A binder for this site on thioredoxin from Ruminiclostridium sufflavum faces a mixed chemical problem. A short helix presents charged and nonpolar side chains close together, while neighboring loops offer hydroxyl groups, hydrocarbon and backbone. Covering this surface means balancing nonpolar packing against the cost of taking water away from polar groups.

Target sequence: MPVRITENNFKQEILQSRIPVLVEFFTDGCVTCKKFSPLLAEIEEEFKGRVRVYKINANINEKLVAEYTILSAPSLLFFSSGKEIERKTGIYAKEQIAETLNKILEESK

Starting nanobody: QVQLVESGGGLVQAGGSLRLSCAASRRTFSDYHVAWFRQAPGKEREFVAKIFKRKTIVTYGDSVKGRFTISRDKGKNTVYLQMDSLKPEDTAVYYCAAAKGFSFFDEDEPKGYWGQGTQVTVSS

The predicted pose of the binder on its target:
């Protein structure tokens, strides 16, 4: 299961990561986020050691929500070399997310 | 229950300024996230600006960053959108929305309250 991070360790875990990072912003009341959770865990396992997968609770991390202009949940943000390079909002199949991660891995060395 | 009324819209020349107001009836806005959205004919509703409940944290849509400023009245029942350096592309109906939760929409959370909208027209 993806680890939850906060404003306190965001820089260290995401911006300073040497490998790509996938981050889900979720909320406590988000039914879609709960249904999505097993899919995200499968992606974490498939990309273990090549991509880090984290979750951020948008209800309690308001500075990050503001900085990244998070308007809905779930929101998936893709980071490489300390920068957000792609974002997906709404419902996506596991294969679509994996395709994006594979593209990012191919383009990063 | 909150009723929201926008005001301050109108016709203005490109390069000009307008100040929109969003007032809540009989309630203090400090317990609500407040946002402005806009919609031009034939386009999807676009996020403009948000001010977080109980805080001074704000965020802006990319198209208006550096030109628009969202703020709260110290009296606590009015939120403003100061719009400077206006462009014809800013022409739209501007809506104020308020919510206690994360989302202003009706999906998985308590729905937000929305005003009726105020027209802003920027002539070239």
């Amino acid at each position: 299961m993806p680890v939850r991070i906060t404003e306190n360790n965001f820089k260290q875990e995401i911006l300073q990561s040497r490998i790509p990072v996938l981050v889900e912003f979720f909320t406590d009341g988000c039914v879609t986020c709960k249904k999505f959770s097993p899919l995200l865990a499968e992606i974490e396992e498939e990309f273990k050691g090549r991509v880090r997968v984290y979750k951020i609770n948008a209800n309690i991390n308001e500075k990050l929500v503001a900085e990244y202009t998070i308007l809905s949940a779930p929101s998936l943000l893709f980071f490489s070399s300390g920068k957000e390079i792609e974002r997906k909002t709404g419902i996506y199949a596991k294969e679509q997310i994996a395709e994006t991660l594979n593209k990012i891995l191919e383009e990063s060395k | 229950q909150v009723q929201l009324v926008e005001s301050g819209g109108g016709l203005v020349q490109a390069g000009g300024s307008l100040r929109l107001s969003c007032a809540a009836s009989r309630r203090t806005f400090s317990d609500y996230h407040v946002a402005w959205f806009r919609q031009a004919p034939g386009k999807e509703r676009e996020f403009v600006a948000k001010i977080f409940k109980r805080k001074t944290i704000v965020t802006y849509g990319d198209s208006v960053k550096g030109r628009f400023t969202i703020s709260r009245d110290k009296g606590k029942n009015t939120v403003y959108l100061q719009m400077d350096s206006l462009k014809p592309e800013d022409t739209a109906v501007y809506y104020c929305a308020a919510a206690k939760g994360f989302s202003f929409f009706d999906e998985d959370e308590p729905k937000g309250y929305w005003g009726q909208g105020t027209q802003v027209t920027v002539s070239s």

Residues are numbered sequentially along each chain, without an antibody numbering scheme. The structures are models, and every verdict on binding is a prediction drawn from the modeled interface.

At the start, the nanobody's CDR2 faces the helix through Phe52, Lys55, Ile57 and Thr59. Framework residue Phe47 rests on target Thr69 and Leu71, and Phe102 of CDR3 lies mainly against the loops. Every replacement is made in the nanobody's current lead and compared with it.

Q: What does K55Y, in CDR2, do to binding?

A: It gives a predicted loss. Lys55 forms a salt bridge with target Glu62, whereas tyrosine finds no steady partner. Giving up the charge pair for nothing is the likely cost.

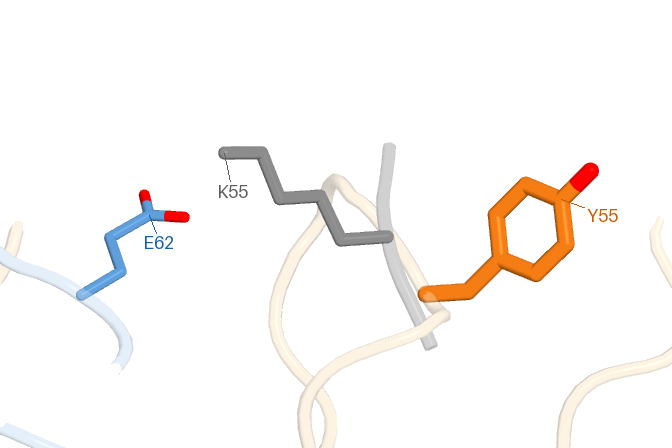
K55Y beside target Glu62, with the old side chain gray, the new one orange and target residues blue. Here and below, any dashes link polar atoms that lie close in one sampled model; the text follows the consensus of the predictions, so the two can differ.

Q: How does F52M, also in CDR2, fare?

A: It is predicted to destabilize the complex severely. Phe52 lies against Glu62, Val65 and Ala66 on the target helix, and the mutant has no reliable modeled placement. Methionine is nonpolar too, so the ring's flat, rigid shape may matter.

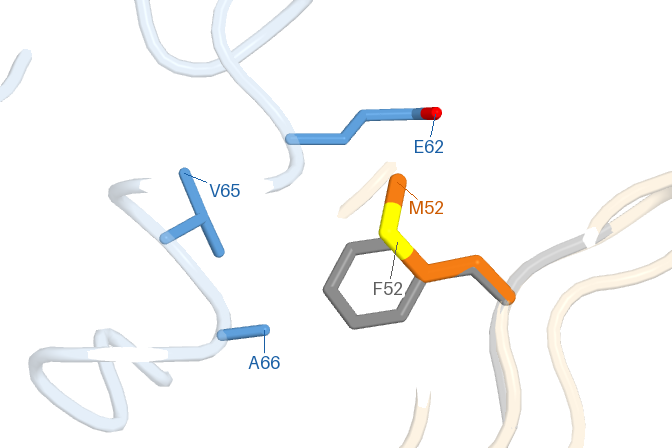
F52M, laid onto the earlier pose, with target Glu62, Val65 and Ala66.

Q: What follows from I57L, a swap of isomers in CDR2?

A: The mutant is predicted to bind more tightly and becomes the current lead. Ile57 packs against target Glu62; leucine keeps that contact and reaches Ala66 too. Moving the branch farther from the backbone probably fits the helix surface better.

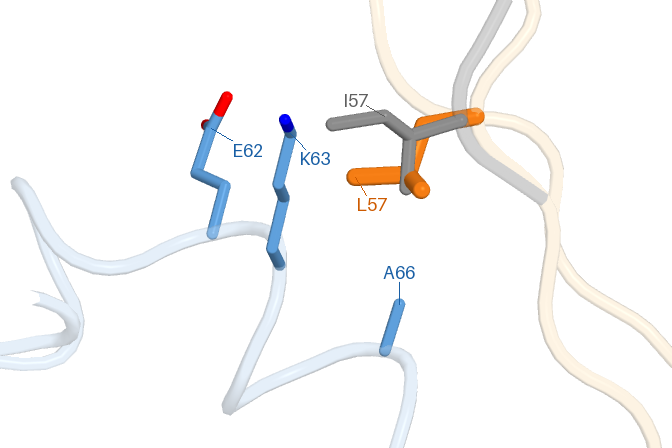
I57L with target Glu62, Lys63 and Ala66.

Q: Turning to CDR3, what about F102L?

A: This is a predicted gain, and the current lead now carries both Leu57 and Leu102. Like phenylalanine, leucine touches target Thr27, Ala58, Ile70, Leu71 and Ser72, but it trades Val65 for Ala73. The smaller, branched side chain seems to settle more comfortably among the loops.

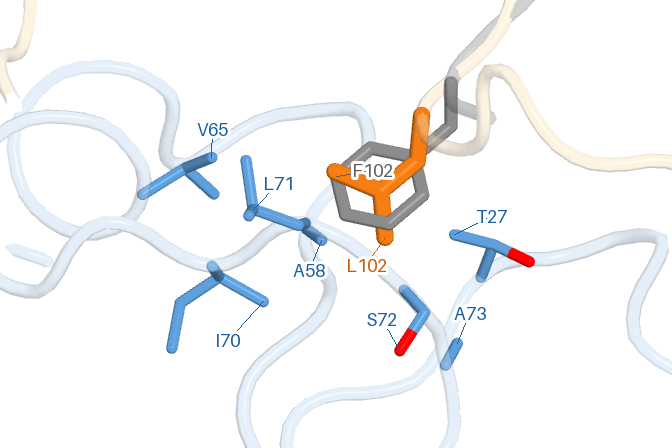
F102L among target Thr27, Ala58, Val65, Ile70, Leu71, Ser72 and Ala73.

Q: What happens when L57R adds a positive charge to CDR2?

A: The replacement is expected to hurt. In the current lead, Leu57 packs on target Glu62, Lys63 and Ala66. Arginine retains these contacts and adds a salt bridge to Glu62. That bridge may not repay the cost of desolvating a charge near target Lys63, especially as binder Lys55 already pairs with the glutamate.

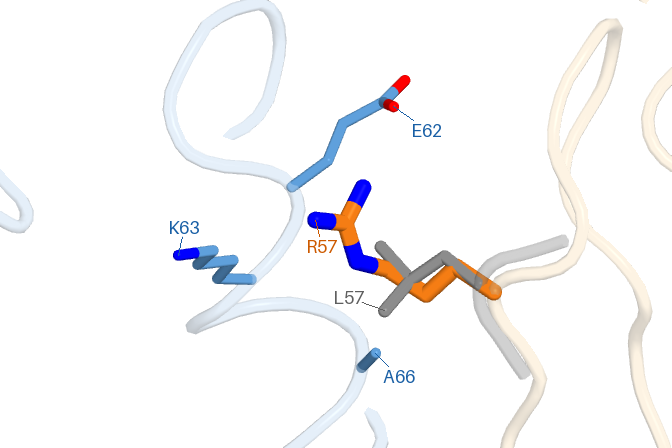
L57R with target Glu62, Lys63 and Ala66.

Q: F52Y adds a single hydroxyl. What is the effect?

A: The result is a large predicted loss. Tyrosine still packs on target Val65 and Ala66 and hydrogen-bonds to the Ala66 backbone, but loses phenylalanine's contact with Glu62. Accommodating the hydroxyl probably pulls the ring from its preferred position.

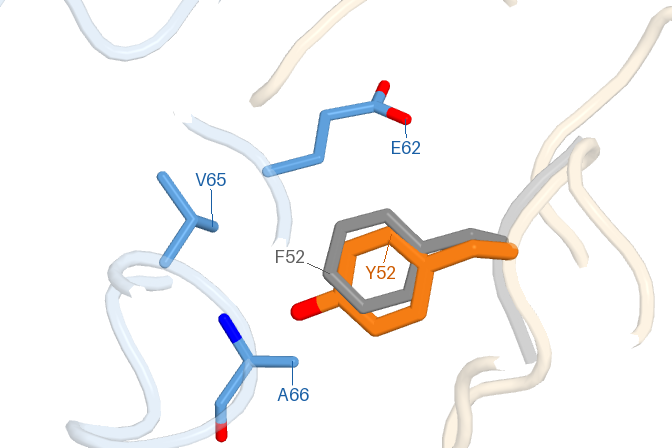
F52Y with target Glu62, Val65 and Ala66.

Q: How does the complex respond to T59H in CDR2?

A: The mutant is predicted to bind far more weakly. Thr59 packs on target Ala66 and hydrogen-bonds to both its backbone and Thr69. With histidine, the model finds no convincing arrangement. The ring is plausibly too bulky to reproduce that close polar fit.

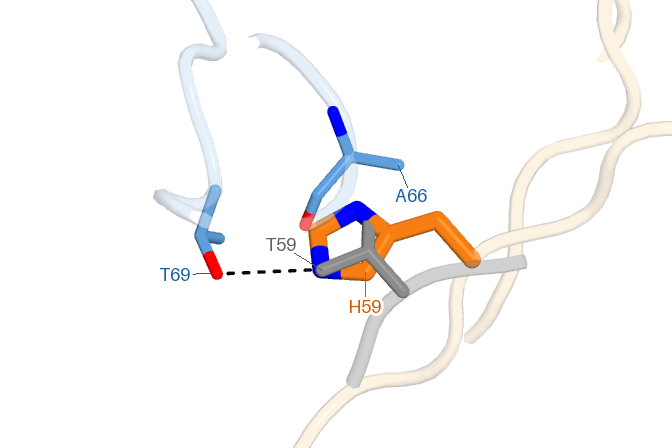
T59H with target Ala66 and Thr69.

Q: What does S103E do in CDR3?

A: It is predicted to destabilize the complex. Ser103 only grazes target Leu71, while glutamate packs on Ser72 and hydrogen-bonds to the Ala73 backbone. However, binder Leu102 loses contact with target Ala58. That disturbance, perhaps with the cost of partly burying a charge, may outweigh the new bond.

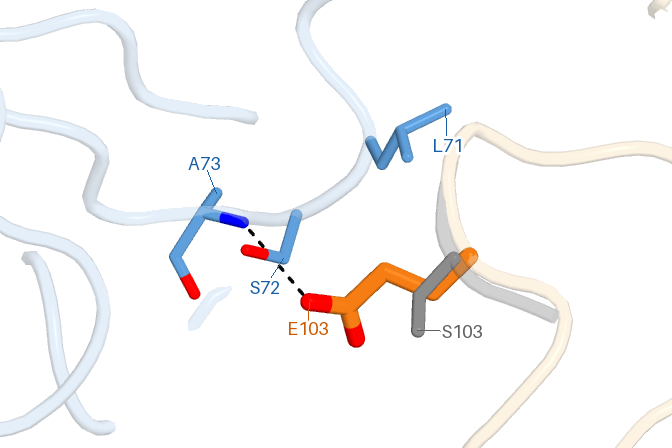
S103E with target Leu71, Ser72 and Ala73.

Q: What if L57G removes a side chain altogether?

A: This is expected to hurt badly. Glycine has nothing to replace leucine's packing on target Glu62, Lys63 and Ala66, and the mutant cannot be placed with confidence. Added backbone flexibility could compound the loss.

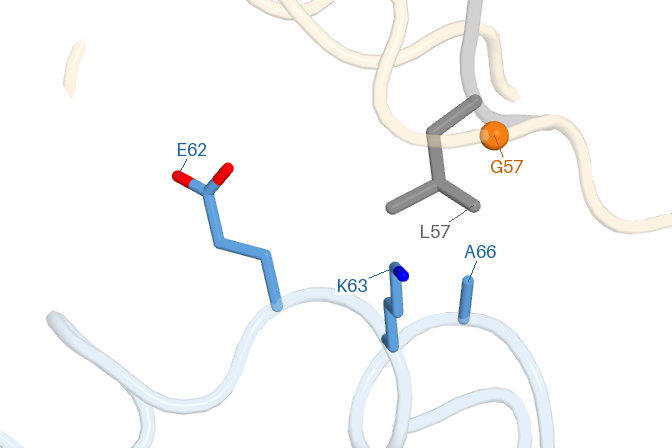
L57G with target Glu62, Lys63 and Ala66.

Q: And S103A, which removes only a hydroxyl?

A: A large predicted loss follows. Alanine packs on target Ser72, where serine merely brushed Leu71, and the nanobody shifts. Binder Phe104 gains a backbone-to-backbone hydrogen bond with Leu71, but Leu102 leaves target Thr27, Ile70 and Leu71 for Asn59 and Glu62. Moving leucine toward more polar partners looks costly, though the contacts do not reveal why so small a change causes it.

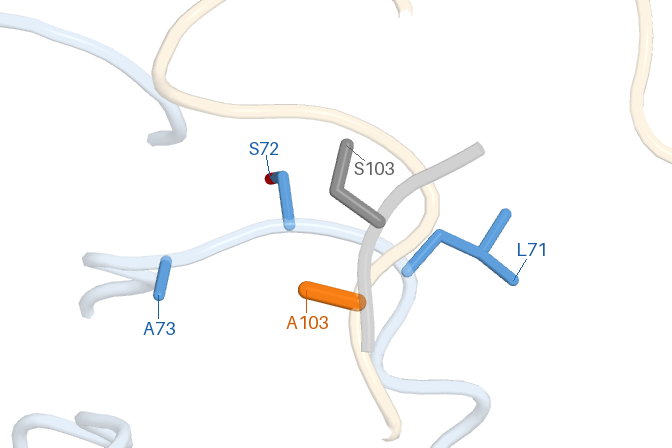
S103A with target Leu71, Ser72 and Ala73.

Q: What comes of T59I, which keeps threonine's branching?

A: The mutant is predicted to bind more weakly. Isoleucine packs on target Ala66 and Thr69 but cannot make threonine's hydrogen bonds to them. Together with the histidine result, this suggests that the position needs both compactness and a well-placed hydroxyl.

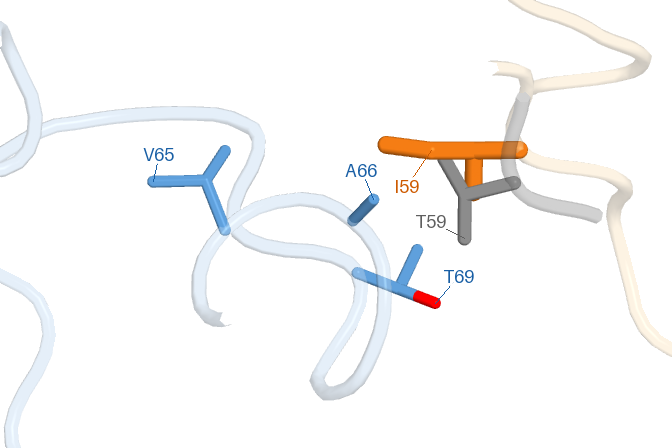
T59I with target Val65, Ala66 and Thr69.

Q: How does K55I compare with the current lead?

A: It brings a predicted loss. Isoleucine packs against target Glu62, replacing the salt bridge with simple contact. Neither neutral replacement matches lysine, which points to charge pairing as this position's contribution.

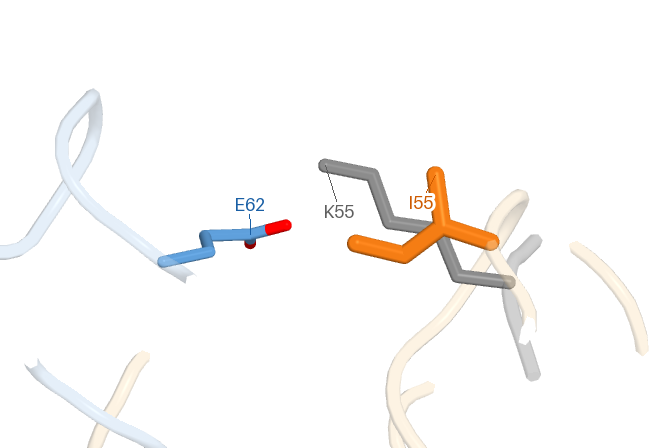
K55I with target Glu62.

Q: What is the outcome of F52K in CDR2?

A: It is predicted to destabilize the complex greatly. No dependable binding geometry emerges to replace phenylalanine's contacts with target Glu62, Val65 and Ala66. Lysine could in principle pair with the glutamate, but a flexible, charged chain is probably a poor cover for valine and alanine.

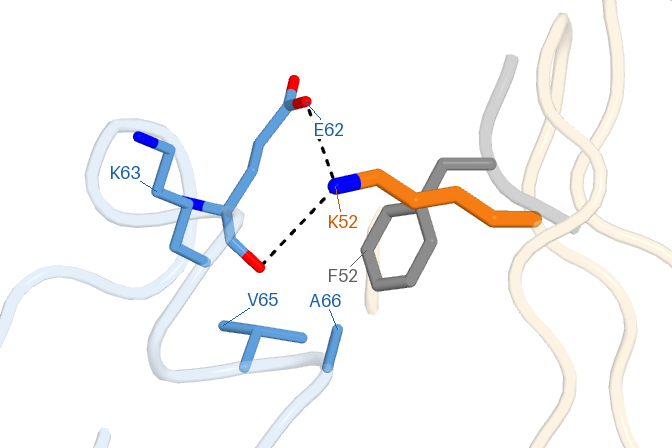
F52K with target Glu62, Lys63, Val65 and Ala66.

Q: Arginine has a flat end group. What does F52R do?

A: This mutant is predicted to bind much more weakly, and its placement is also uncertain. Guanidinium is planar but strongly hydrated, unlike the phenyl ring that covers the target helix. Across these replacements, the position appears to need a ring that is wholly nonpolar.

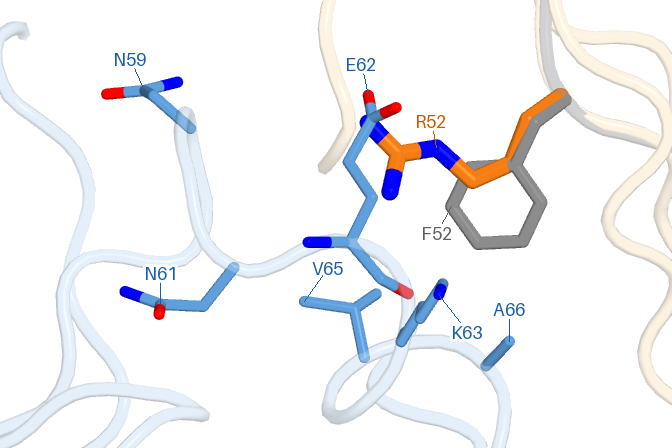
F52R, laid onto the earlier pose, with target Asn59, Asn61, Glu62, Lys63, Val65 and Ala66.

Q: Where does L102Y, in CDR3, leave the design?

A: It suffers a large predicted loss. Tyrosine keeps target Thr27 and Ile70, adds Val65 and hydrogen-bonds to the Ile70 backbone, but gives up leucine's contacts with Ala58, Leu71, Ser72 and Ala73. Binder Asp108 also gains a hydrogen bond to the backbone of target Val31. These bonds apparently cannot compensate for lost packing, and leucine outperforms both aromatic residues here.

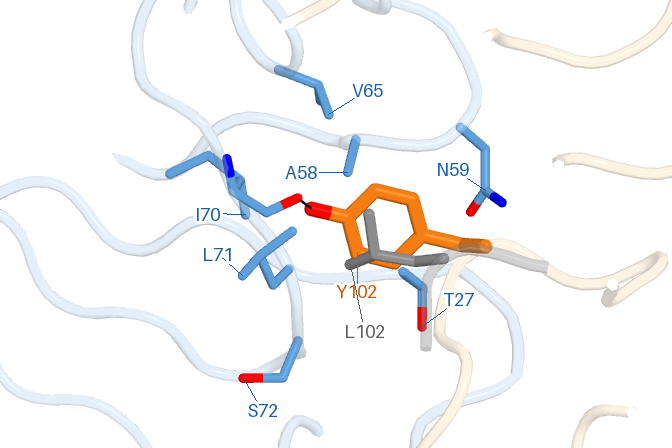
L102Y among target Thr27, Ala58, Asn59, Val65, Ile70, Leu71 and Ser72.

Q: What does the branched side chain of S103V bring?

A: It is expected to hurt. Valine packs on target Thr27, Leu71 and Ser72, much more than serine does, but the nanobody moves. Binder Leu102 exchanges Thr27 for Asn59, Glu62 and Val65, while binder Thr59 loses its hydrogen bonds to Ala66 and Thr69. Better local packing seems to come at the expense of the wider interface.

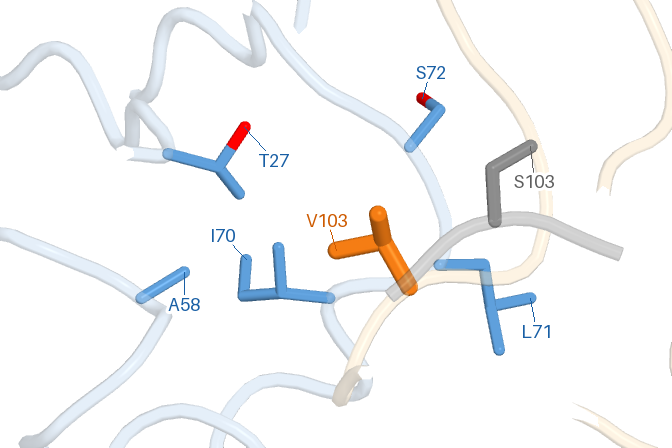
S103V with target Thr27, Ala58, Ile70, Leu71 and Ser72.

Q: What about L57T in CDR2?

A: The mutant is predicted to bind more weakly. Where leucine packs on target Glu62, Lys63 and Ala66, the shorter threonine only skims Glu62 and Ala66. Binder Lys55 also loses its salt bridge to Glu62, so Leu57 may help keep its neighbor in position.

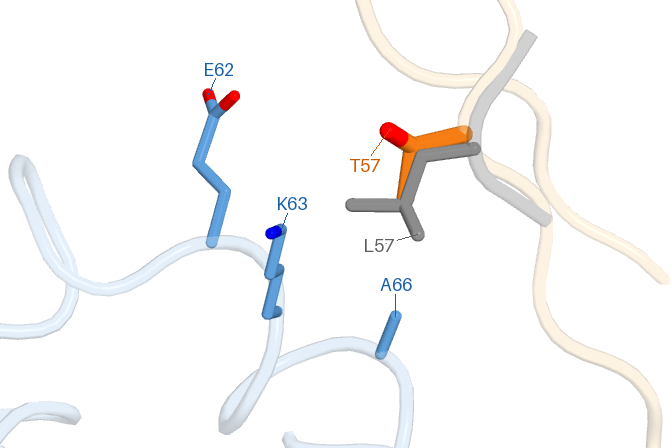
L57T with target Glu62, Lys63 and Ala66.

The best design overall carries I57L and F102L. It is predicted to bind far more tightly than the start, although confidence in its modeled interface is moderate.

Final nanobody: QVQLVESGGGLVQAGGSLRLSCAASRRTFSDYHVAWFRQAPGKEREFVAKIFKRKTLVTYGDSVKGRFTISRDKGKNTVYLQMDSLKPEDTAVYYCAAAKGLSFFDEDEPKGYWGQGTQVTVSS

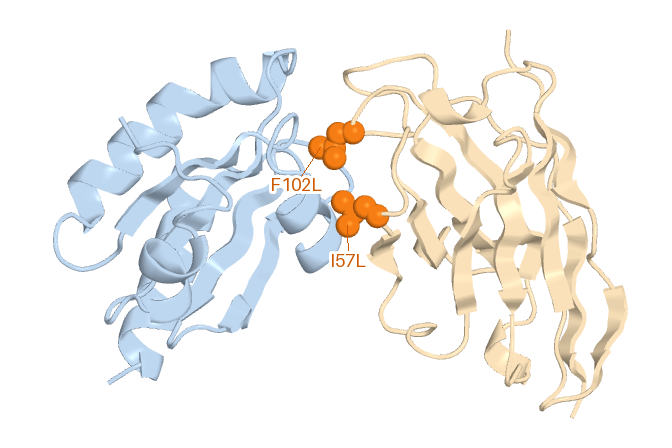
The final complex, with the target pale blue, the binder pale orange and side chains that differ from the start as orange spheres.

Against the target helix, the predictions favor a nonpolar ring at binder position 52 over Val65 and Ala66, a leucine at 57 spanning Glu62, Lys63 and Ala66, and a lysine at 55 to pair with Glu62. At 59 they favor threonine, whose hydroxyl bonds to the Ala66 backbone and Thr69.

Against the loops, they favor a compact aliphatic side chain at binder position 102, with serine kept beside it at 103. Binder Phe47, on target Thr69 and Leu71, and binder Asp108, hydrogen-bonded to target Thr32, also contribute contacts, though neither is varied.

The predictions argue against polar or flexible replacements at 52, neutral ones at 55, short or charged ones at 57, bulky or nonpolar ones at 59, and rings at 102. Above all, they favor preserving close packing and existing polar pairs over adding a contact that displaces them.